# Designing a minibinder against a terminase small subunit

Target, the terminase small subunit from Alteromonas (possibly one domain of it): MAQVNRAELAEILGVSLPTITSKVSKGMPFLQRGGRGKEWIFDTATIFEWEKEQAILSATGDLSSVTDDELKRRKLAAETTLVELEAAKKRGEFIPREDIEKLLSELVIATRTRLLLVPRRCAVHLIGLSDETEIRGIIEAEQLEALTELSNLEPAQENNE

Starting design, a 63-residue minibinder: SGDEMFERFIEYMDEKLENNPEVTPSEVLELLKEFYEKHKDKMTPEEALIFQVLMKFLERLFQ

Predicted complex (target, then binder):
Amino acid sequence: MAQVNRAELAEILGVSLPTITSKVSKGMPFLQRGGRGKEWIFDTATIFEWEKEQAILSATGDLSSVTDDELKRRKLAAETTLVELEAAKKRGEFIPREDIEKLLSELVIATRTRLLLVPRRCAVHLIGLSDETEIRGIIEAEQLEALTELSNLEPAQENNE
Amino acid sequence: SGDEMFERFIEYMDEKLENNPEVTPSEVLELLKEFYEKHKDKMTPEEALIFQVLMKFLERLFQ
């Protein structure tokens, strides 16, 4: 495992610096966010793990690679970060900007993951149907369920299993 | 594609907050609403949904 800056990581991955920035926005983990005289710091072992996961998702296609278990993991990540934010709010403290950015990034990932499940969850109910109004209603109901589920994420708690 | 508009929002937030290392959920929510209203006509349905989820989530933190 090695700690590297952004330029070193770009060289290791064979990509441009803007591509590293894009990957961070898509959830690529870091040890230190860059800016204000600080360098971006990444752990190479963690990056290779993340890249492997992204390649698997890309290679297997959207629908076949997304599971209820993957959704649970993405939601848990966002809910865990929310615990930190709720604690800070309760103490009346300001929150580090990078923690808010992490939460937002995790919510984006969870939202995308849930949207990829909509076709799978709809398909179970659509088999054998030919009525357009009924089919559209089922799809709309599943979309509404996705929105509701994502809007109601709860902070992770000790007794939250 | 949803990530592209989110990346632009992060840049927008960084610009508005300049060198401030700390924020409140209220400040982030205000920036999200401003960015969404300014860019919503250029968003895909997926991007708009993502931003609605983000705003809804931060509104809950307000309460």

The site is largely helical. On the target, I100, L103, L104, L107 and V108 form a hydrophobic stretch, with a loop carrying F94 and I95 and the charged R97 at one end and R112 at the other. A further segment, L147 to E154, faces the binder's third helix.

All structures and binding outcomes here come from computation, and none has been measured. Each round edits the running best, initially the starting design. Residues belong to the binder unless marked as the target's.

## The rim of the site

Problem 1. R60, in helix 3, forms a salt bridge with target E154 and a hydrogen bond to the backbone of target L153. Briefly, what does R60K do to binding?

Solution. No effect is predicted, and the running best stays. K60 only grazes target S151 and N152. Arginine's particular bonds therefore seem dispensable, at least when the positive charge remains.

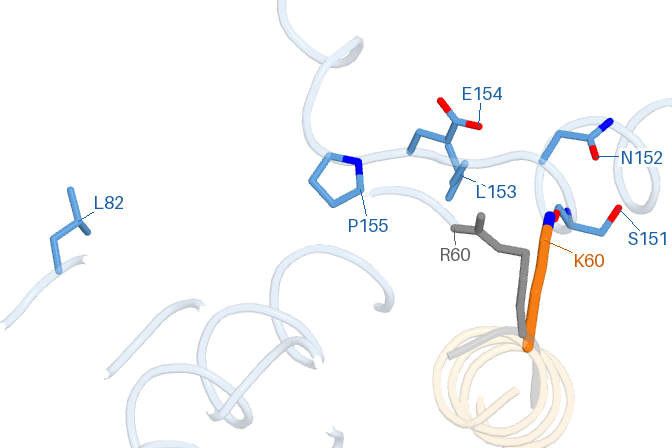
R60K near target S151, N152, L153 and E154, with the old side chain gray, the new one orange and target residues blue. Only one of the repeated predictions is pictured each time, with dashes for its possible hydrogen bonds; a bond that most other predictions lack is treated as absent in the text.

Problem 2. E7, in helix 1, just brushes target S25, while the loop residue N20 makes a backbone hydrogen bond to target R97. Rank E7Q with N20T against the running best: which binds more strongly?

Solution. Neither; they look equivalent in the model, and the edits are set aside. Q7 has no lasting contact, T20 keeps the bond, and R60 gains one to the backbone of target S151. A bond made through the main chain can plausibly survive a change of side chain.

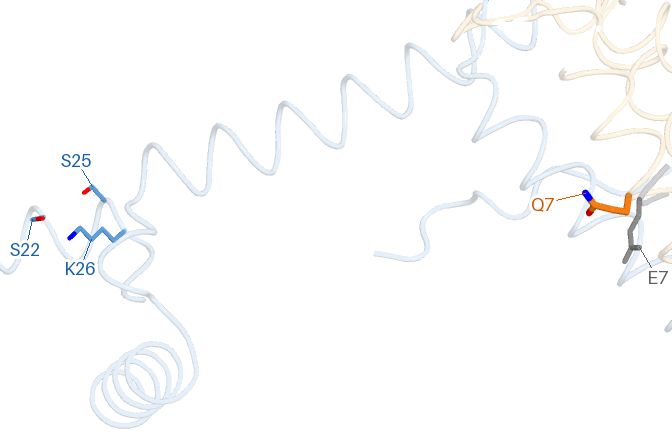
E7Q with target S22, S25 and K26.

Problem 3. G2, in the N-terminal loop, has no consistent contact with the target. Predict the outcome of G2P on complex formation.

Solution. It is predicted to leave complex formation unaffected, so glycine stays. P2 comes only into glancing contact with target R112, apparently too little to matter in this design.

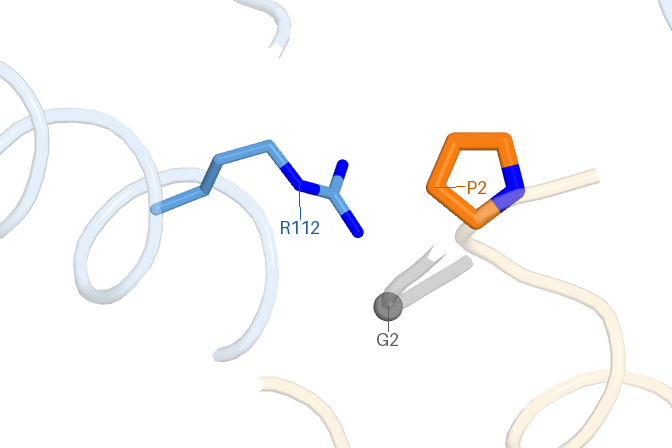
G2P with target R112.

## The hydrophobic stretch and its flanking loop

Problem 4. I10, in helix 1, lightly touches target R33 and E101. In helix 3, V53 grazes target T111 and L150, and L54 rests on target L104, L107 and V108. Is I10V with V53I and L54I likely to harm binding?

Solution. Yes, harm is predicted, and the set is dropped. V10 still brushes target E101, I53 settles against target T111 and L150, and F62 reaches target K89, but I54 loses target L104. Branching close to the backbone may suit this spot less than leucine's shape, though no edit is tested alone.

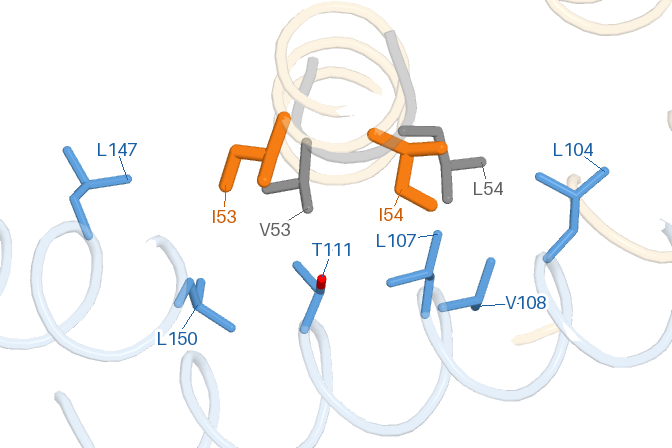
L54I and V53I with target L104, L107, V108, T111, L147 and L150.

Problem 5. N20 bonds through its backbone to target R97. Briefly, what does N20S do to binding?

Solution. The model shows no effect, and the running best stands. S20 keeps the bond, and R60 again gains one to the backbone of target S151. As with threonine, the main chain seems to do the work.

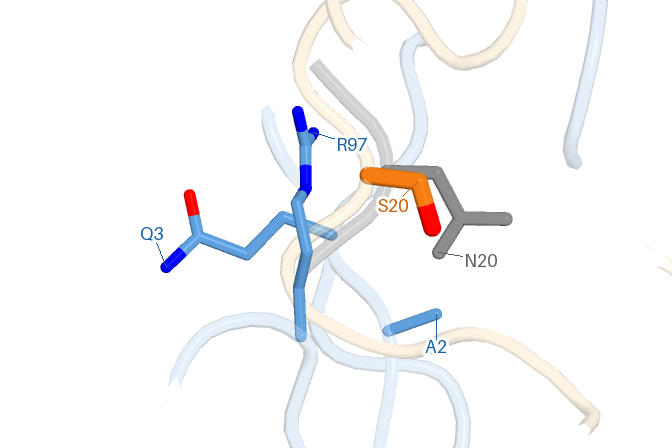
N20S with target A2, Q3 and R97, the old binder overlaid on the new pose.

Problem 6. The loop residue E22 lies against target F94, E27 in helix 2 has no stable contact, and L58 in helix 3 only skims target L104. Rank E22K with E27Q and L58F against the running best.

Solution. The variant is predicted to be stronger and becomes the running best. K22 covers target F94 and I95, Q27 stays clear of the target, and F58 sits firmly on target L104. M13 and V28 also meet that leucine, and V53 reaches target L147. The larger ring probably fills space over the hydrophobic stretch, and lysine's long carbon chain may suit the nonpolar loop, but their shares cannot be separated.

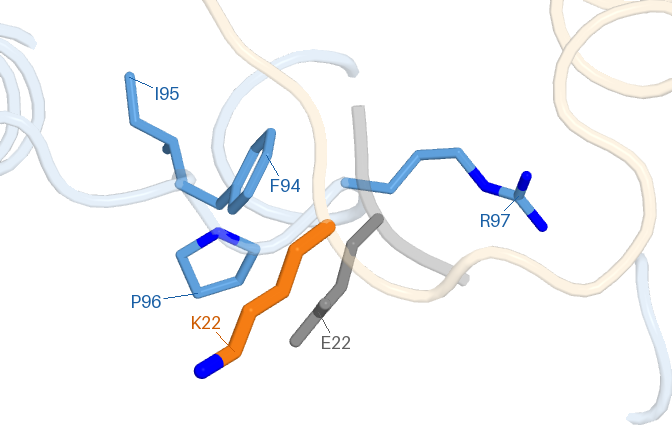
E22K with target F94, I95, P96 and R97.

## The N-terminus and helix 3

Problem 7. In the updated running best, G2 still makes no regular contact. Predict the outcome of G2P on complex formation in this setting.

Solution. Complex formation is predicted to be favoured, and P2 is carried forward. Its backbone hydrogen-bonds to target R112. L49 gains contact with target L115 and F57 with target L103, while E18 loses a backbone bond to target R36. Proline may hold the terminus in a useful shape. Since the same edit is neutral in round 3, the gain may depend on the surrounding sequence or on variation between predictions.

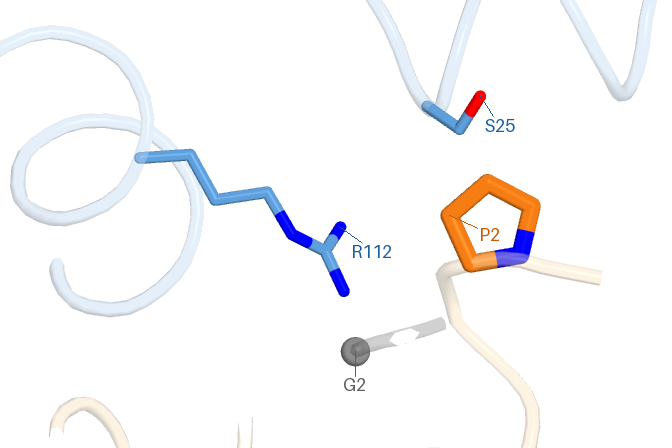
G2P with target S25 and R112, the old binder superimposed on the new pose.

Problem 8. The loop residue E18 now grazes target R97, and F57 in helix 3 nestles among target L82, L103, L107, S151 and L153. Is E18L with F57Y likely to harm binding?

Solution. Yes, a large loss is predicted, and both edits are discarded. L18 makes no lasting contact. Y57 loses target L103 and S151, and V53 leaves target L147, although F58 picks up target L103. A hydroxyl may fit poorly among these leucines, but E18L could also contribute.

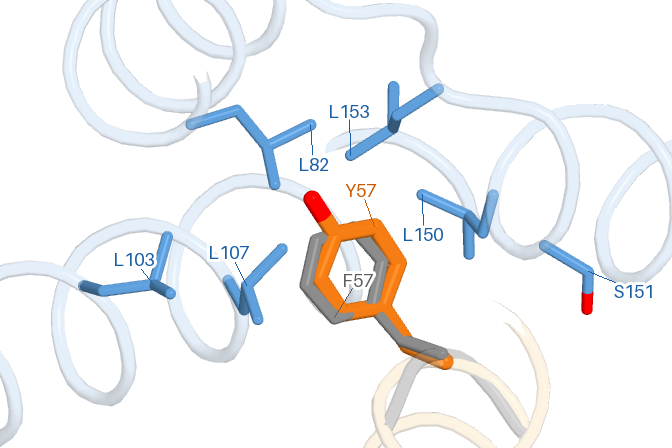
F57Y with target L82, L103, L107, L150, S151 and L153.

Problem 9. L49, in helix 3, leans on target L115 and L147, and F57 occupies the same leucine-rich patch. Briefly, what do L49D and F57V do to binding?

Solution. They are predicted to improve it, giving a new running best. D49 retains target L147, V57 retains target L107 and S151, and F58 gains target L103. A smaller nonpolar residue at 57 may ease crowding beside F58. Still, both edited residues touch less than before, and F58 makes the same gain in round 8, so the contacts do not explain the result.

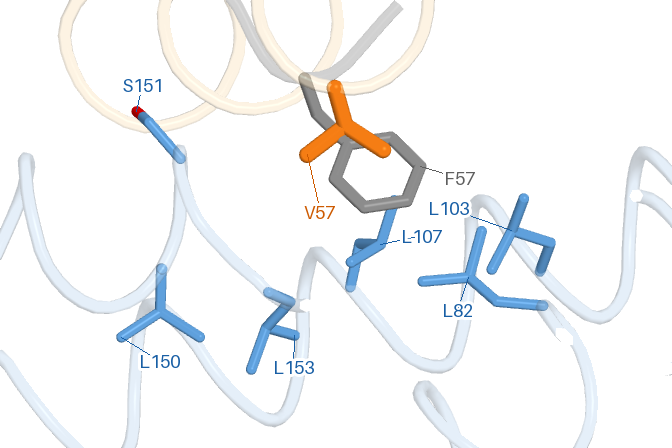
F57V with target L82, L103, L107, L150, S151 and L153.

## Charged contacts at the edges

Problem 10. E46, in helix 3, forms a salt bridge with target R112. Rank E46M against the running best: which binds more strongly?

Solution. Neither; their predicted binding looks equivalent, and E46 stays. M46 lies along target R112 and L115. Nonpolar contact may replace the salt bridge, or the bridge may contribute little while D3 also pairs with that arginine.

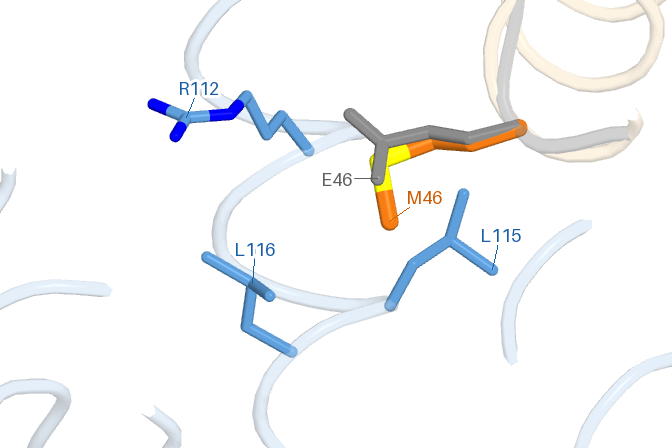
E46M with target R112, L115 and L116, the old binder overlaid on the new pose.

Problem 11. N20 and the helix 3 residue L61 make backbone hydrogen bonds to target R97 and K89 respectively, and E46 pairs with target R112. Predict the outcome of N20V with E46D and L61F on complex formation.

Solution. Complex formation is predicted to be unaffected, so none is kept. Both backbone bonds survive, and F61 adds packing against target L82, E86 and K89. D46 gives up the salt bridge and touches target L115. Elsewhere, K22 gains target P96 and I10 loses target E101. These positions may be tolerant, or gains and losses may cancel.

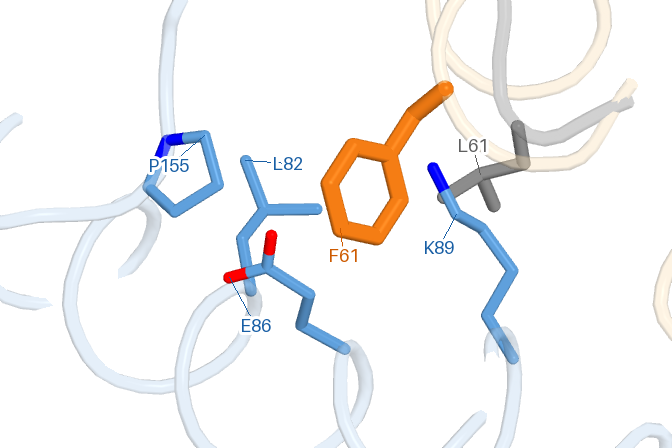
L61F with target L82, E86, K89 and P155, the old binder placed on the new pose.

Problem 12. I10 now rests against target E101, while R60 touches target N152 and pairs with target E154. Is I10A with R60N likely to harm binding?

Solution. Yes, it is predicted to be harmful and is not adopted. A10 loses contact, and N60 trades the salt bridge for a hydrogen bond to the backbone of target S151. P2 gains packing on target R112, and F9 and L32 on target L104. Since lysine at 60 is tolerated without the bridge, the likelier costs are lost bulk at 10 or lost positive charge at 60.

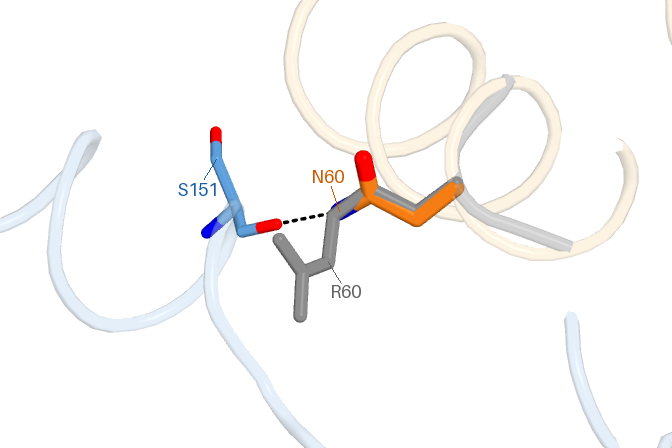
R60N with target S151, the old binder superimposed on the new pose.

## The connecting loop and the helices beside it

Problem 13. The loop residue V23 shares a backbone-to-backbone hydrogen bond with target I95 and presses on target I100. Briefly, what does V23A do to binding?

Solution. No effect is expected from the model, and valine remains. A23 keeps the bond but no longer reaches target I100, suggesting that the side-chain contact adds little.

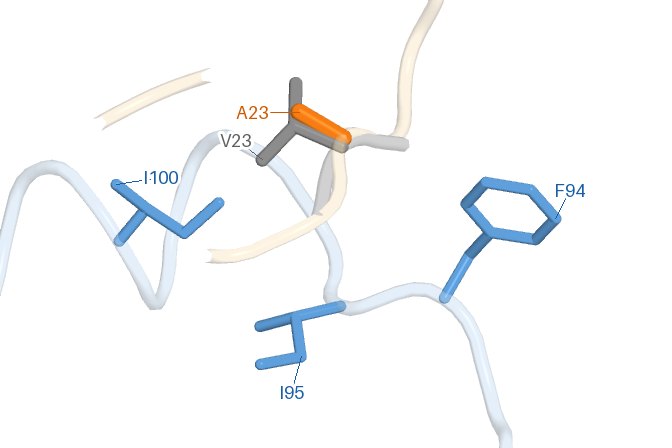
V23A with target F94, I95 and I100.

Problem 14. In helix 1, F6 spans target L104, S105 and V108, and L17 lies against target R97. Rank F6I with L17F against the running best.

Solution. The running best is predicted to bind more strongly and is retained. I6 reaches only target V108, F17 stays on target R97, and V23 loses target I100. New packing of P2 and I50 on target R112 and of F9 on target L104 does not compensate. Isoleucine probably covers the hydrophobic stretch less well than the ring, though L17F may share the blame.

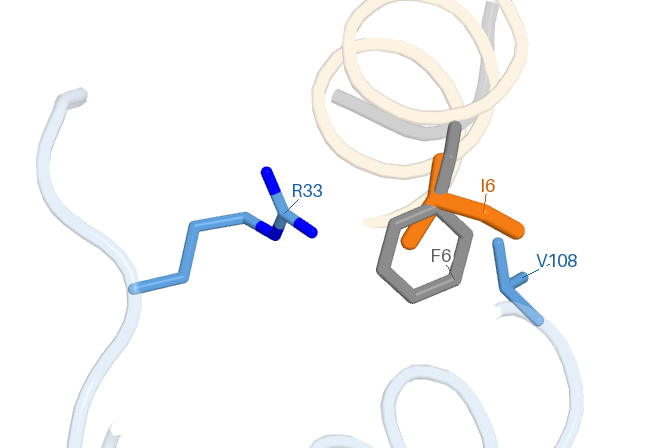
F6I with target R33 and V108, the old binder overlaid on the new pose.

Problem 15. I10 touches target E101, and V23 bonds to target I95 while touching target I100. Predict the outcome of I10A with V23F on complex formation.

Solution. Complex formation is predicted to be strongly disfavoured, and the pair is rejected. A10 again loses contact, with the same gains by P2, F9 and L32 as in round 12. F23 keeps valine's contacts and adds target R97, but L17 leaves that arginine and E46 loses its salt bridge to target R112. The ring may crowd the loop, adding to any cost of I10A.

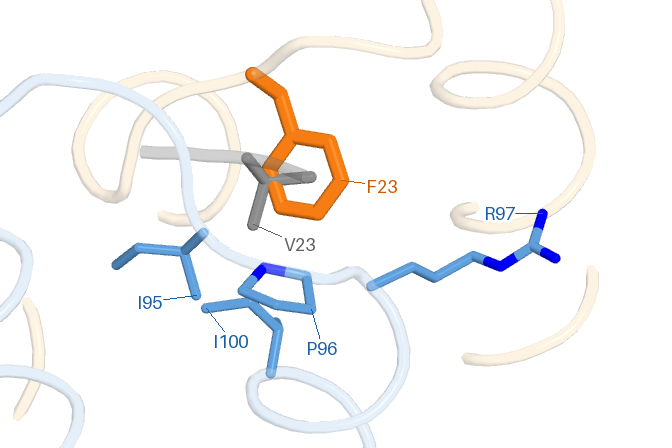
V23F with target I95, P96, R97 and I100, the old binder placed on the new pose.

Problem 16. In helix 2, V28 sits on target I100 and L32 skims target L104. R60 engages target N152 and E154. Is V28Q with L32Y and R60D likely to harm binding?

Solution. Yes, the predicted harm is large, and the running best is unchanged. Q28 only grazes target I100, and D60 only grazes target S151 and N152. Y32 settles on target L104, L61 on target E86 and F62 on target I95, but M13 leaves target E101, and N20 and P21 lose their backbone bonds to target R97. A polar residue over the hydrophobic stretch and an acid near target E154 are both plausible causes.

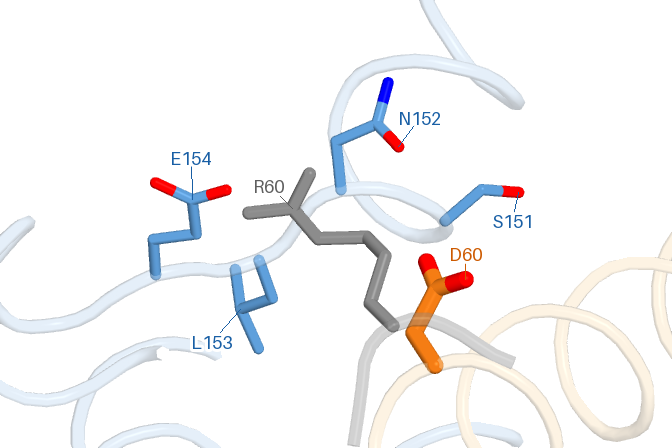
R60D with target S151, N152, L153 and E154.

## Around target R112 and the helical face

Problem 17. D3, in the N-terminal loop, pairs with target R112. The loop residue T24 touches target F94, and D49 touches target L147. Briefly, what do D3E, T24V and D49E do to binding?

Solution. They are predicted to impair it and are left out. Each new residue keeps its predecessor's contact, while E3 adds target S25 and P2 adds packing on target R112. The contacts offer no explanation for the decline.

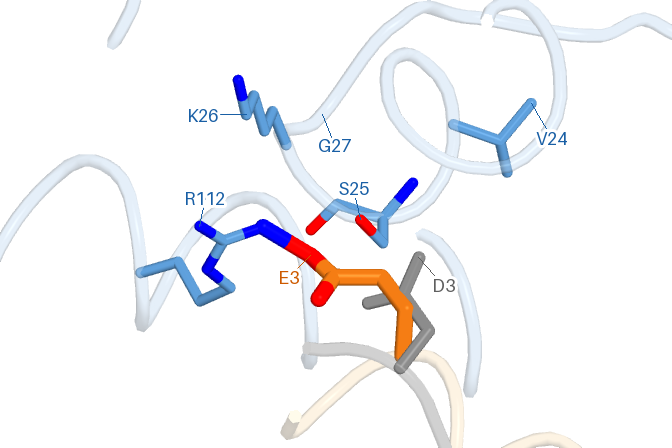
D3E with target S25, K26 and R112, the old binder superimposed on the new pose.

Problem 18. E46 pairs with target R112, and V57 rests on target L107 and S151. Rank E46L with V57P against the running best.

Solution. The running best is far stronger in the prediction and stays. L46 merely brushes target Q143, and P57 touches target L82 and L107. Despite scattered gains, I50 loses target V108, I10 loses target E101, and N20 loses its bond to target R97. Because other edits at 46 give up the salt bridge without penalty, proline is the likelier cause: it lacks the backbone NH that a helix needs.

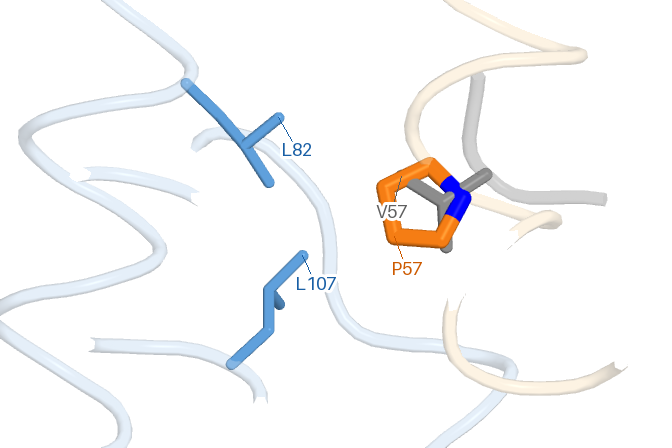
V57P with target L82 and L107, the old binder overlaid on the new pose.

Problem 19. F6 covers target L104, S105 and V108, and I10 touches target E101. Predict the outcome of F6H with I10K on complex formation.

Solution. Complex formation is predicted to be disfavoured, so neither edit is kept. H6 touches the same residues as phenylalanine, but K10 makes no stable contact, despite the acidic target E101 nearby. M13 shifts from target E101 to target R97, while P2 gains target R112 and F9 gains target L104. Both edits make a nonpolar face more polar, which may weaken its packing.

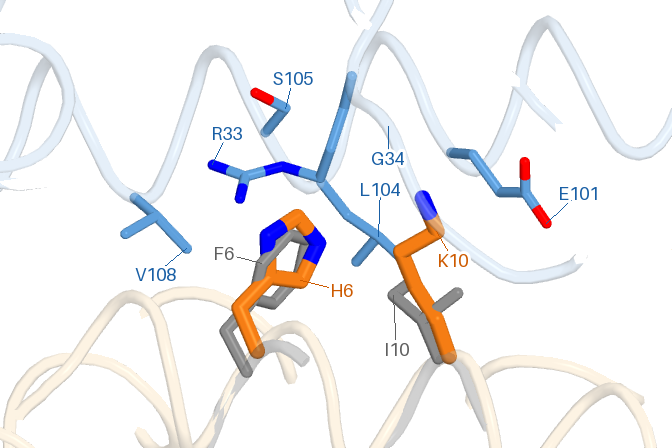
F6H and I10K with target E101, L104, S105 and V108, the old binder placed on the new pose.

## What the target wants from a binder

The best design overall comes from round 9 and carries G2P, E22K, E27Q, L49D, F57V and L58F. It is predicted to bind far better than the start, and its modelled interface is confident.

Final sequence: SPDEMFERFIEYMDEKLENNPKVTPSQVLELLKEFYEKHKDKMTPEEADIFQVLMKVFERLFQ

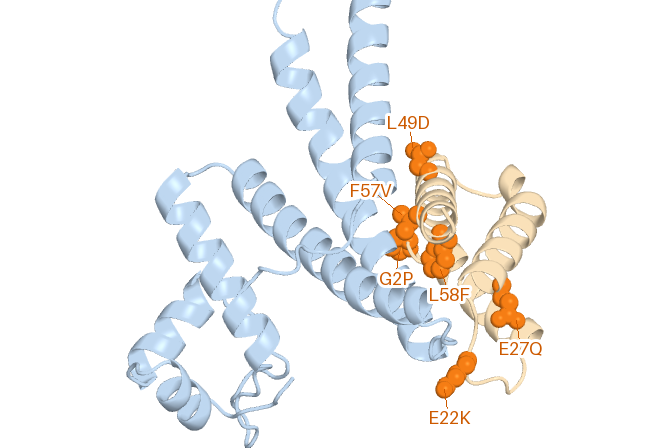
The whole final complex, with the target pale blue, the binder pale orange and side chains that differ from the start as orange spheres.

The predictions favour nonpolar cover for the target's stretch from I100 to V108, supplied by F6, V28, I50, L54, V57 and F58. The best design pairs an aromatic ring at 58 with a small hydrophobic residue at 57. Isoleucine at 10 also seems worth keeping, since every variant replacing it fares worse, although always alongside other edits.

At target I95 and R97, the predictions favour preserving the backbone hydrogen bonds from the binder's loop at positions 20 to 23, with D14 pairing with the arginine. Position 20 accepts several small side chains, and 23 accepts valine or alanine. Target R112 is met by the backbone of P2 and by D3, while the E46 salt bridge appears optional. Near target E154, position 60 does equally well with arginine or lysine.

The changes to avoid, each inferred from combined edits, are proline or tyrosine at 57, a bulky ring at 23, an acid at 60, isoleucine at 6 or 54, and polar replacements at 6, 10 or 28.